# Substitutions in a minibinder against a Chitinophagaceae MoaD/ThiS family protein

The target is a MoaD/ThiS family protein from Chitinophagaceae.

Target sequence: MTDTLTIRCFGQLTELLGGDKLVMPIVSDSDELLRSLINKYPFLLTTKFIVSIDRKVIRTKTQLTSESEIAIMPPFSGG

Starting binder sequence: SLNYDYKNLTPESAKKAREYVVEELKKIEDKDELIDLAAEEIVKIYEGAGVPLDYDEEGIAKFLRNDAEDKDDAIVLFDFGIQYLEMILEEMEN

Here is the predicted structure of the unmutated complex.
């Protein structure tokens, strides 16, 4: 099975991540998503960015499916 | 520009402002016009909330223009930017 997630990248994250889309293996929730992202791209530990799922900026652990719309972007403030 | 009162924003009133502006942006056919309005409103909303921006209006418009493939992308980026402000305001209330 080859289920994947596509993550839309915006702003300076596109340059740092090498594109406006990332493809990665599916994970079950946003905590696992963040862990996988930081593991692959350690600079994210020191970079402010916002995560949204299905057009809602997340604050708490959020479940994911292969249909989830995921985006990351730098915030306009705080950095 | 939109005629909306962004004075003394709370998390709740910032959310209402965001929803209002999103609906107005959807009415705009031209992507570049939509982006220019979105950038202007981001600045006004952050100023109304008393939260400093790292970018001026021109910088925000450039961000949106460079990254939005279409109108929906630009609206989504606006929406994210104000949702983040709502989180900041909630933190300030506590």
């Amino acid at each position: 099975m080859t289920d994947t997630l596509t993550i839309r990248c915006f702003g300076q994250l596109t340059e740092l991540l090498g594109g406006d889309k990332l493809v990665m293996p599916i994970v079950s929730d946003s905590d696992e998503l963040l862990r996988s992202l930081i593991n692959k791209y350690p600079f994210l530990l020191t970079t402010k960015f916002i995560v949204s799922i299905d057009r809602k900026v997340i604050r708490t652990k959020t479940q994911l499916t292969s249909e989830s719309e995921i985006a990351i972007m730098p915030p306009f403030s705080g950095g | 520009s939109l005629n909306y009162d962004y004075k003394n924003l709370t998390p709740e009133s910032a959310k209402k402002a965001r929803e209002y502006v999103v609906e107005e942006l959807k009415k705009i056919e031209d992507k570049d016009e939509l982006i220019d309005l979105a950038a202007e409103e981001i600045v006004k909303i952050y100023e109304g909330a008393g939260v400093p921006l790292d970018y001026d209006e021109e910088g925000i418009a450039k961000f949106l223009r460079n990254d939005a493939e279409d109108k929906d992308d630009a609206i989504v980026l606006f929406d994210f930017g104000i949702q983040y402000l709502e989180m900041i305001l909630e933190e300030m209330e506590n």

All structures and binding effects described here are computed, and none has been measured.

## Round 1: p.Val76Thr

Val76, in helix 4 of the binder, rests against the target's Arg55. Replacing it with threonine is predicted to be neutral, and the starting design is kept. Threonine has much the same branched shape, and its hydroxyl forms a hydrogen bond to that arginine. The new bond probably only makes up for the nonpolar contact it replaces.

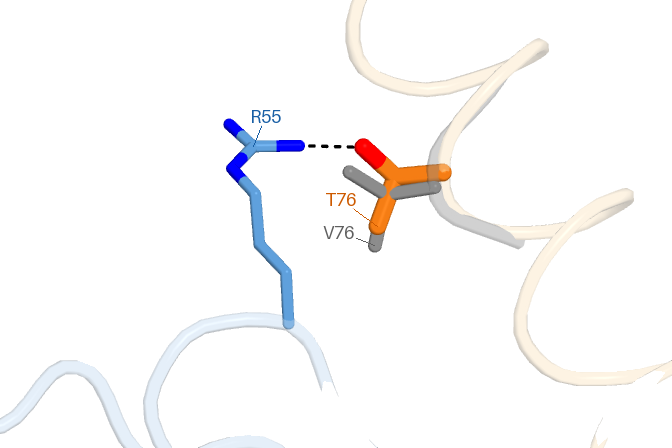
The site of p.Val76Thr beside the target's Arg55, with the old side chain in gray, the new one in orange and target residues in blue. The close-ups each come from a single predicted structure, whose polar contacts are dashed; some don't hold up in repeat predictions, and the text doesn't count them.

## Round 2: p.Asp67Asn

Asp67, in binder helix 3, touches the target's Phe10 and hydrogen-bonds to the backbone of its Gly11. With asparagine here, computed binding goes up, and the variant becomes the best design so far. Asparagine makes the same contacts, so they do not explain the gain. A neutral amide may be easier to shield from water than a carboxylate, but that is conjecture.

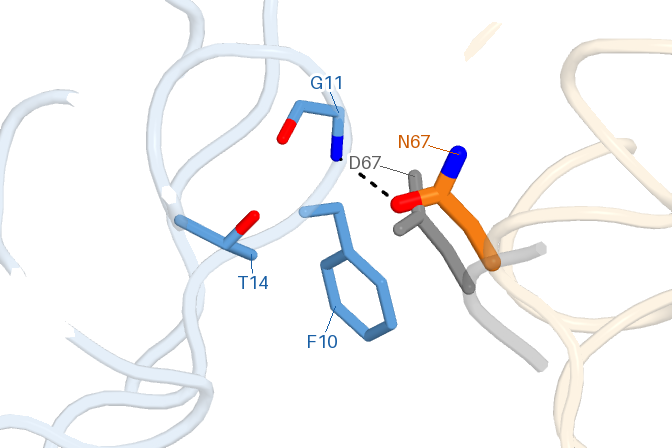
The site of p.Asp67Asn, with the target's Phe10, Gly11 and Thr14.

## Round 3: p.Tyr46Ala

Tyr46, in binder helix 2, only grazes the target's Phe76 and Ser77 in the current model. The alanine variant is predicted to bind more weakly and is set aside. Alanine makes no consistent contact with the target. Since little direct contact is lost, the tyrosine ring may matter mainly by supporting the binder residues that surround the target's Phe76.

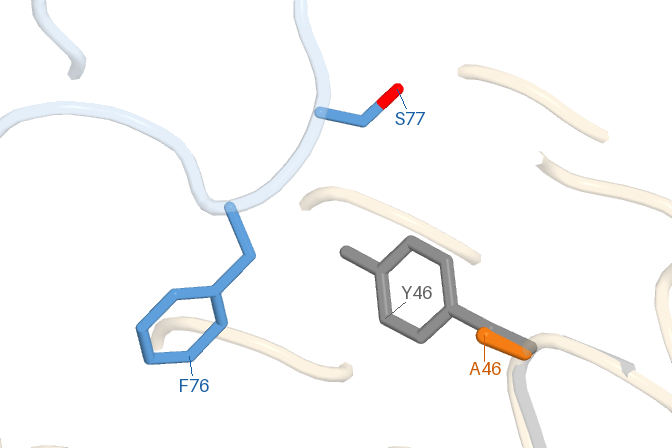
The site of p.Tyr46Ala, with the target's Phe76 and Ser77.

## Round 4: p.Phe80Glu

Phe80, in binder helix 4, lies across the target's Ser52, Arg55, Val57, Ala71 and Met73. Glutamate in its place leaves computed binding about the same, so phenylalanine stays. The glutamate hydrogen-bonds to the target's Ser52 and still touches Arg55, Val57 and Met73, although the binder's Phe63 loses contact with that methionine. Polar gains may offset nonpolar losses, and the aromatic ring appears dispensable.

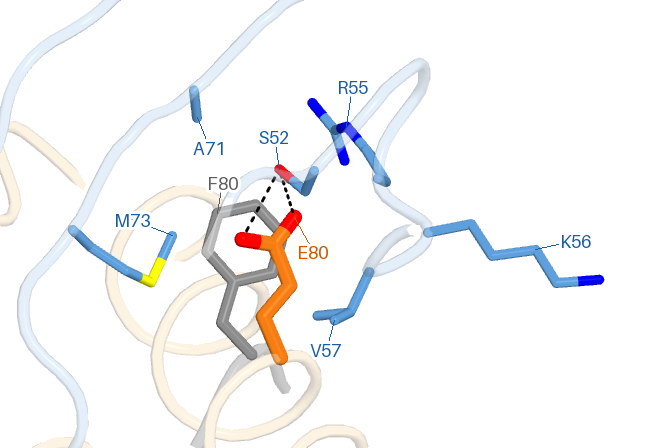
The site of p.Phe80Glu, with the target's Ser52, Arg55, Val57, Ala71 and Met73.

## Round 5: p.Phe63Ser

The ring of Phe63, in binder helix 3, meets the target's Gly11, Met73, Pro74 and Phe76. Serine here is predicted to be strongly deleterious and is not carried forward. The calculation no longer settles on a reliable arrangement of the complex, so new contacts cannot be described. A small polar side chain presumably cannot fill the hydrophobic space between these target residues.

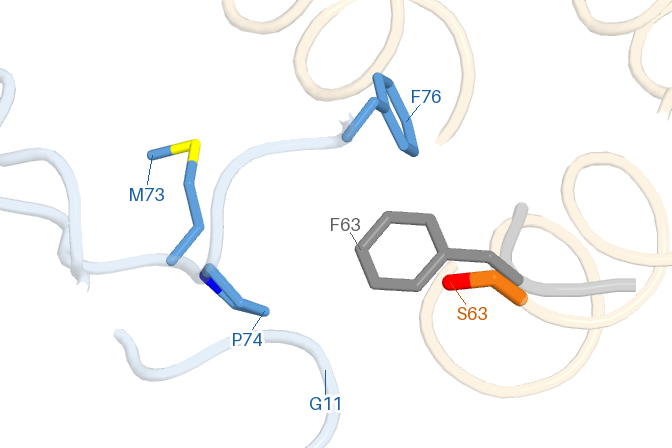
The site of p.Phe63Ser, with the target's Gly11, Met73, Pro74 and Phe76.

## Round 6: p.Tyr46Arg

The binder's Tyr46, in light contact with the target's Phe76 and Ser77, is now exchanged for arginine. The calculation strongly disfavors the change, and tyrosine is retained. The binder cannot be placed on the target with any certainty. Taken with the alanine result, this suggests that bulk alone is insufficient, and that a flexible, charged side chain disturbs packing that the ring supports.

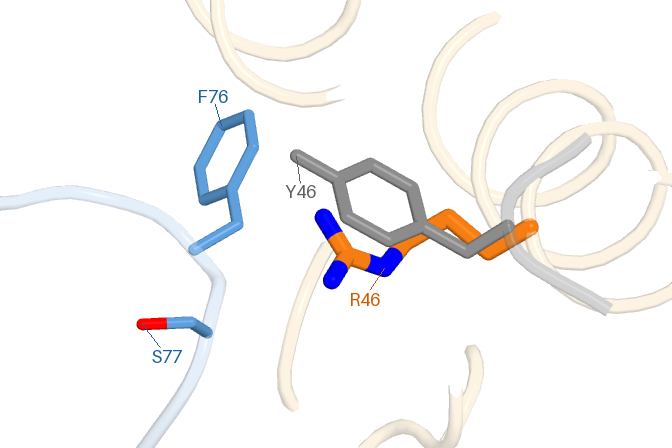
The site of p.Tyr46Arg, with the target's Phe76 and Ser77.

## Round 7: p.Phe80Leu

Leucine replaces the binder's Phe80, which spans the target's Ser52, Arg55, Val57, Ala71 and Met73. The variant is predicted to bind much more tightly and becomes the best design so far.

Leucine touches the target's Ser52, Arg55 and Met73 but not Val57 or Ala71, and the binder's Ile60 loses contact with the target's Phe76. The gain therefore seems to come from fit rather than extent of contact. A smaller side chain may let helix 4 sit more comfortably, and leucine would allow this without the cost of burying a charge that glutamate is likely to pay.

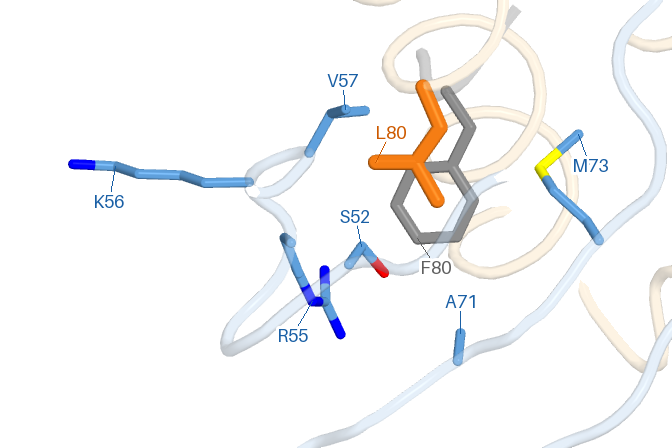
The site of p.Phe80Leu, with the target's Ser52, Arg55, Val57, Ala71 and Met73.

## Round 8: p.Asn67Tyr

The binder's Asn67 touches the target's Phe10 and hydrogen-bonds to the Gly11 backbone. Tyrosine makes no appreciable difference to computed binding and is not adopted. It keeps the hydrogen bond and leans on the target's Gly11 instead of Phe10. Meanwhile, the binder's Ile60 regains contact with the target's Phe76 as Tyr46 of the binder loses it. These exchanges appear to balance.

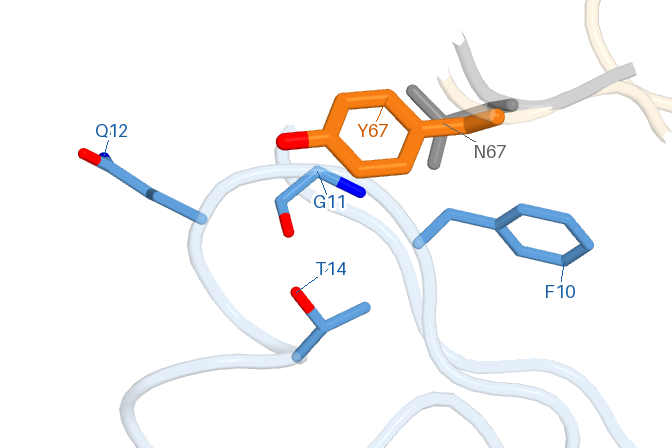
The site of p.Asn67Tyr, with the target's Phe10, Gly11, Gln12 and Thr14.

## Round 9: p.Tyr84Arg

Tyr84, in binder helix 4, sits against the target's Ile50 and Pro75. Arginine is predicted to be neutral here, so the best design so far stands. It reaches the isoleucine but not the proline, and the binder's Ile60 again touches the target's Phe76. The hydrocarbon stem of arginine can probably supply enough of the nonpolar surface that the ring provides.

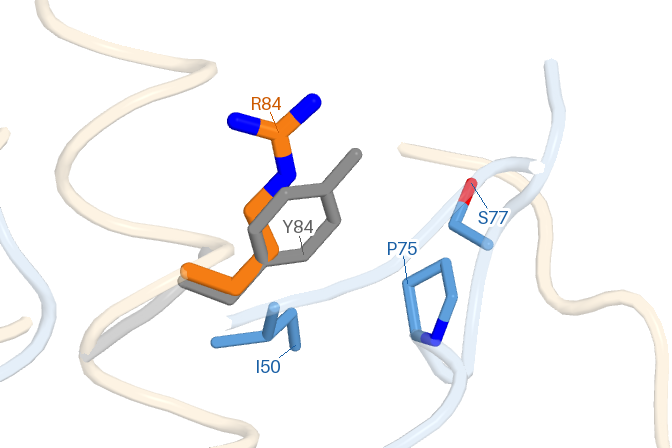
The site of p.Tyr84Arg, with the target's Ile50, Pro75 and Ser77.

## Round 10: p.Leu77Trp

Leu77, in binder helix 4, nestles against the target's Phe10 and Met73. With tryptophan, the modelled interface deteriorates sharply, and leucine is kept.

Tryptophan touches the same target residues, but the surroundings shift. The binder's Asp72 loses its salt bridge to the target's Arg55, and the binder's Phe63 and Tyr46 part from the target's Met73 and Phe76, respectively. New contacts, from binder Ile60 to target Phe76 and binder Leu80 to target Lys56, do not compensate. The indole is probably too large and pushes its neighbors out of position.

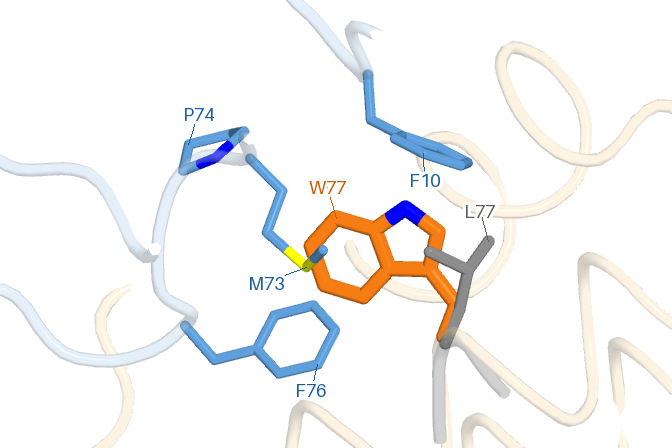
The site of p.Leu77Trp, with the target's Phe10, Met73, Pro74 and Phe76.

## Round 11: p.Gln83Asp

Gln83, in binder helix 4, hydrogen-bonds to the target backbone at Arg55 and Val57 and also rests on that valine. Computed binding goes down steeply with aspartate, and the substitution is dropped.

Aspartate keeps the interactions with the target's Val57 and gains a salt bridge and a backbone hydrogen bond with its Arg59. The binder's Tyr84 also gains a hydrogen bond to the target's Ser77 backbone. However, the bond to the backbone of target Arg55 is gone. The glutamine amide can donate to a backbone carbonyl, whereas a carboxylate cannot, and this loss may outweigh the additions.

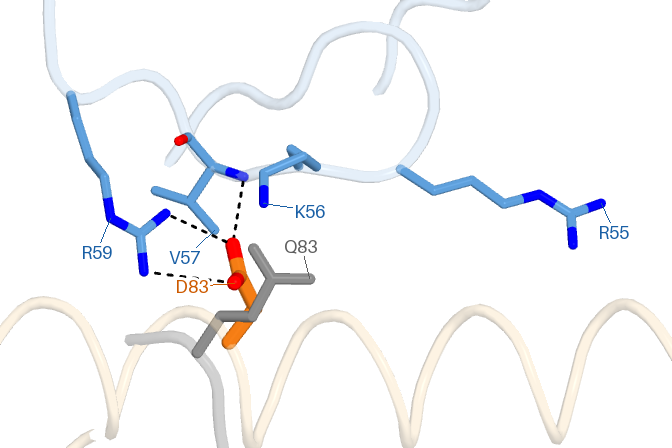
The site of p.Gln83Asp, with the target's Arg55, Lys56, Val57 and Arg59.

## Round 12: p.Glu90Met

Glu90, near the end of binder helix 4, forms a salt bridge with the target's Arg59. The methionine variant is predicted to bind about equally well and is not taken further. Methionine lies along the arginine in place of the charge pair. A salt bridge at the rim, where water competes for both partners, may be worth no more than this nonpolar contact.

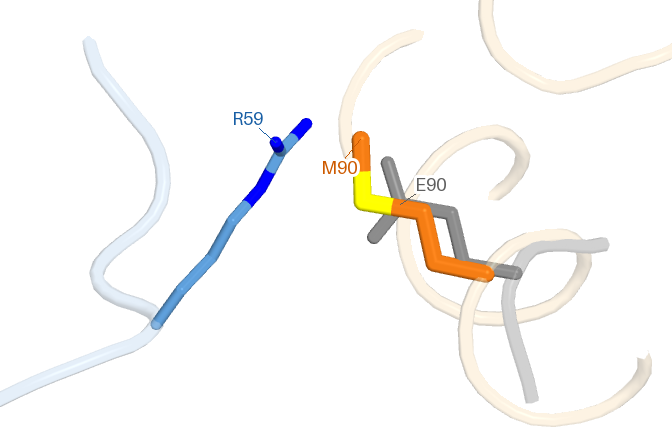
The site of p.Glu90Met, with the target's Arg59.

## Round 13: p.Asp73Glu

Asp73, in binder helix 4, pairs with the charge of the target's Arg8. Lengthening it to glutamate is predicted to be beneficial, and this variant is now the best design so far. The salt bridge remains, and glutamate also touches the target's Phe10. In addition, the binder's Asn67 gains a backbone hydrogen bond with the target's Arg8. The extra methylene probably allows charge pairing and contact with the ring at once.

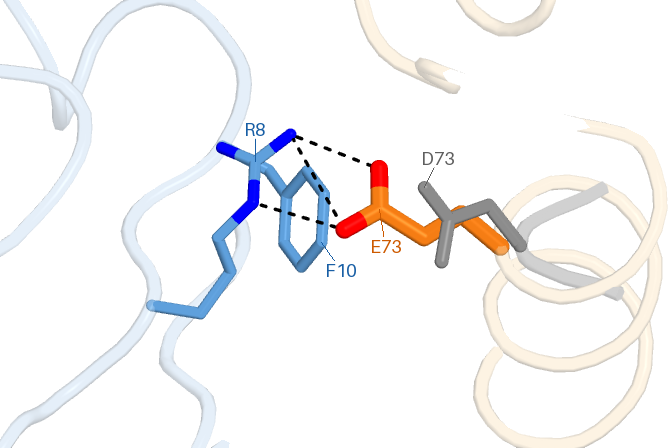
The site of p.Asp73Glu, with the target's Arg8 and Phe10.

## Round 14: p.Tyr55Phe

Tyr55, in the binder loop between helices 2 and 3, adjoins the target's Phe76. Removing its hydroxyl to give phenylalanine leaves computed binding essentially unchanged, and tyrosine stays. The new ring touches the same target residue, which suggests that the ring makes the contact and the hydroxyl adds little.

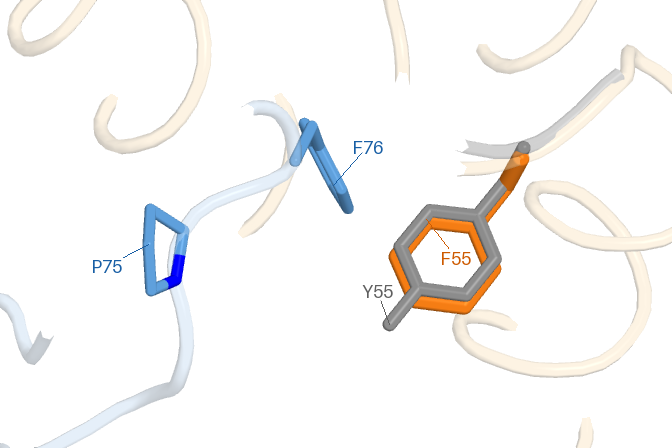
The site of p.Tyr55Phe, with the target's Pro75 and Phe76.

## Round 15: p.Gln83Glu

Glutamate replaces the binder's Gln83, whose amide lies by the target's Val57 and which hydrogen-bonds to the backbone there and at Arg55. The variant is predicted to bind far more weakly and is discarded.

Glutamate touches the target's Lys56 and Val57 and keeps the bond to the Val57 backbone, but like aspartate it loses the bond to Arg55. Because glutamate matches glutamine in length, short reach is unlikely to be the common cause. Both results point to a need for an uncharged hydrogen-bond donor, despite the basic target residues nearby.

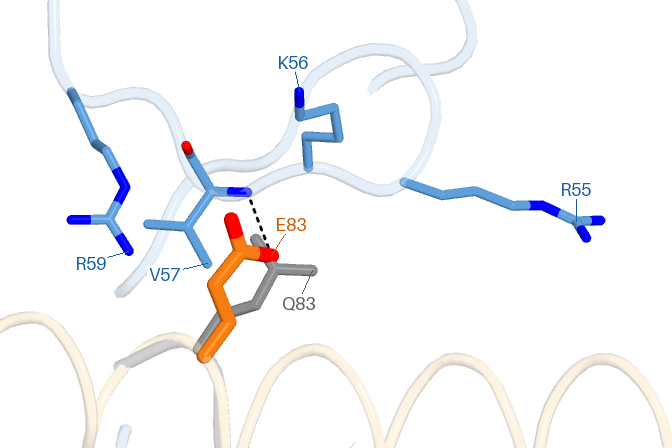
The site of p.Gln83Glu, with the target's Arg55, Lys56, Val57 and Arg59.

## Round 16: p.Ile88Asn

Ile88, in binder helix 4, has no lasting contact with the target. The calculation neither favors nor disfavors asparagine, and isoleucine is retained. Asparagine also stays clear of the target, so the position seems to lie outside the working interface.

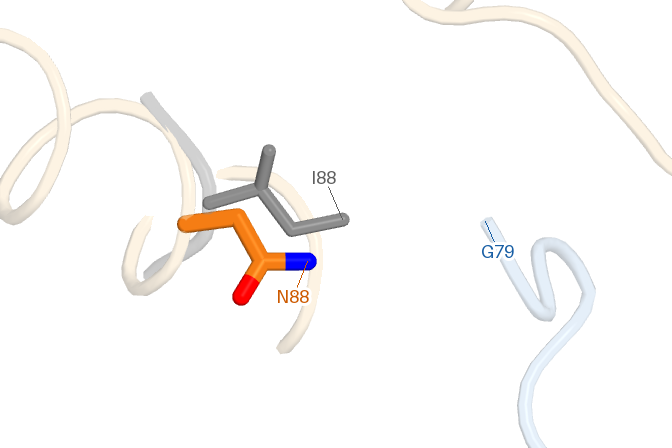
The site of p.Ile88Asn, with the target's Gly79.

## Round 17: p.Asn67Tyr

Tyrosine is tested at binder position 67 again, now alongside Glu73. In this background, Asn67 touches the target's Phe10 and makes backbone hydrogen bonds with its Arg8 and Gly11. The predicted effect is neutral, and asparagine stays. Tyrosine keeps the bond to the target's Arg8 and lies against Gly11, but loses the Gly11 hydrogen bond and the Phe10 contact. The site appears to tolerate a ring without profiting from it.

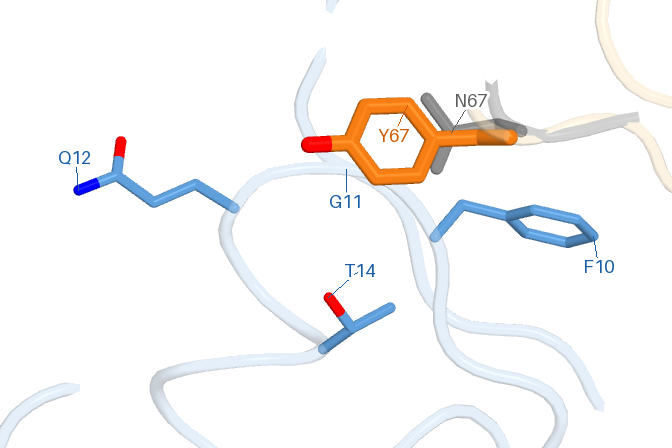
The site of p.Asn67Tyr in the Glu73 background, with the target's Phe10, Gly11, Gln12 and Thr14.

## Round 18: p.Asn67Asp

The binder's Asn67, in contact with the target's Arg8, Phe10 and Gly11, is returned to the original aspartate. Computed binding hardly moves, and the best design so far is unchanged. Aspartate preserves all these contacts. The advantage of asparagine in round 2 thus does not reappear with Leu80 and Glu73 in the binder. It may depend on the background, and the contacts do not show why.

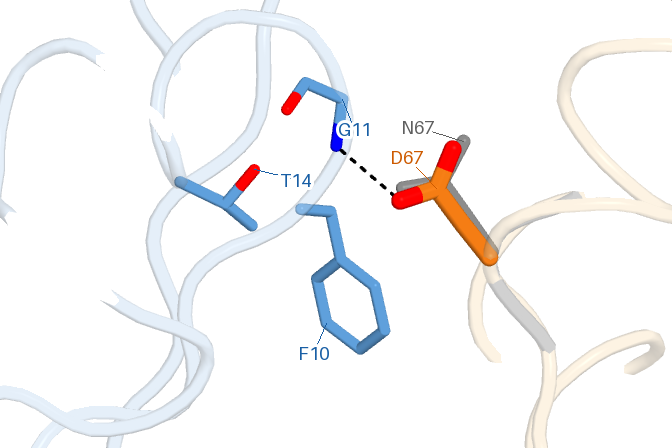
The site of p.Asn67Asp, with the target's Phe10, Gly11 and Thr14.

## The final design

The best design overall carries p.Asp67Asn, p.Asp73Glu and p.Phe80Leu. It is predicted to bind much more tightly than the starting design, and its interface is modelled with confidence.

Final binder sequence: SLNYDYKNLTPESAKKAREYVVEELKKIEDKDELIDLAAEEIVKIYEGAGVPLDYDEEGIAKFLRNNAEDKDEAIVLFDLGIQYLEMILEEMEN

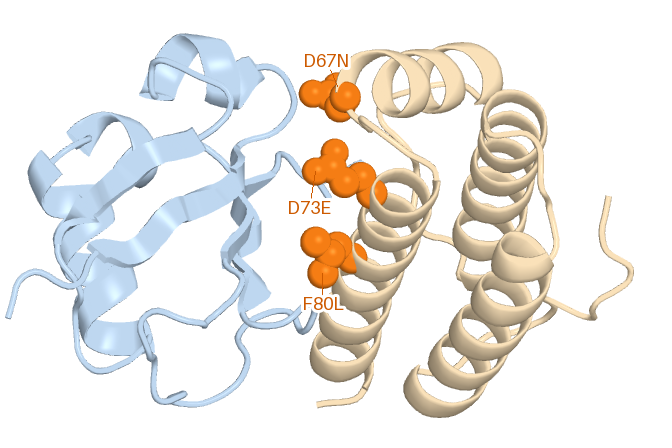
The final complex, with the target in pale blue, the binder in pale orange and the side chains that differ from the start as orange spheres.

## What the predictions favor against this target

The predictions favor a hydrophobic center fitted to the target's Phe10, Met73, Pro74 and Phe76. On the binder, this means keeping the ring of Phe63 and moderately sized aliphatic side chains at Leu77 and Leu80. Tyr46 also matters despite its light contact. The binder's Ile42, Leu53, Ile60 and an aromatic residue at 55 surround the target's Phe76, while Asp54 of the binder pairs with its backbone. Of these surrounding positions, only 55 is tested.

Among polar contacts, the calculation favors the neutral amide of the binder's Gln83 against the target backbone at Arg55 and Val57. It also prefers glutamate to aspartate at binder position 73, where the longer chain reaches both Arg8 and Phe10 of the target. Binder positions 67, 76, 84, 88 and 90 tolerate the alternatives tried, with asparagine at 67 favored only in the starting background.

The changes to avoid in the binder, by these predictions, are serine at 63, alanine or arginine at 46, tryptophan at 77 and an acidic residue at 83. Close fit and well-matched backbone hydrogen bonds appear to count for more on this target than added bulk or an extra salt bridge.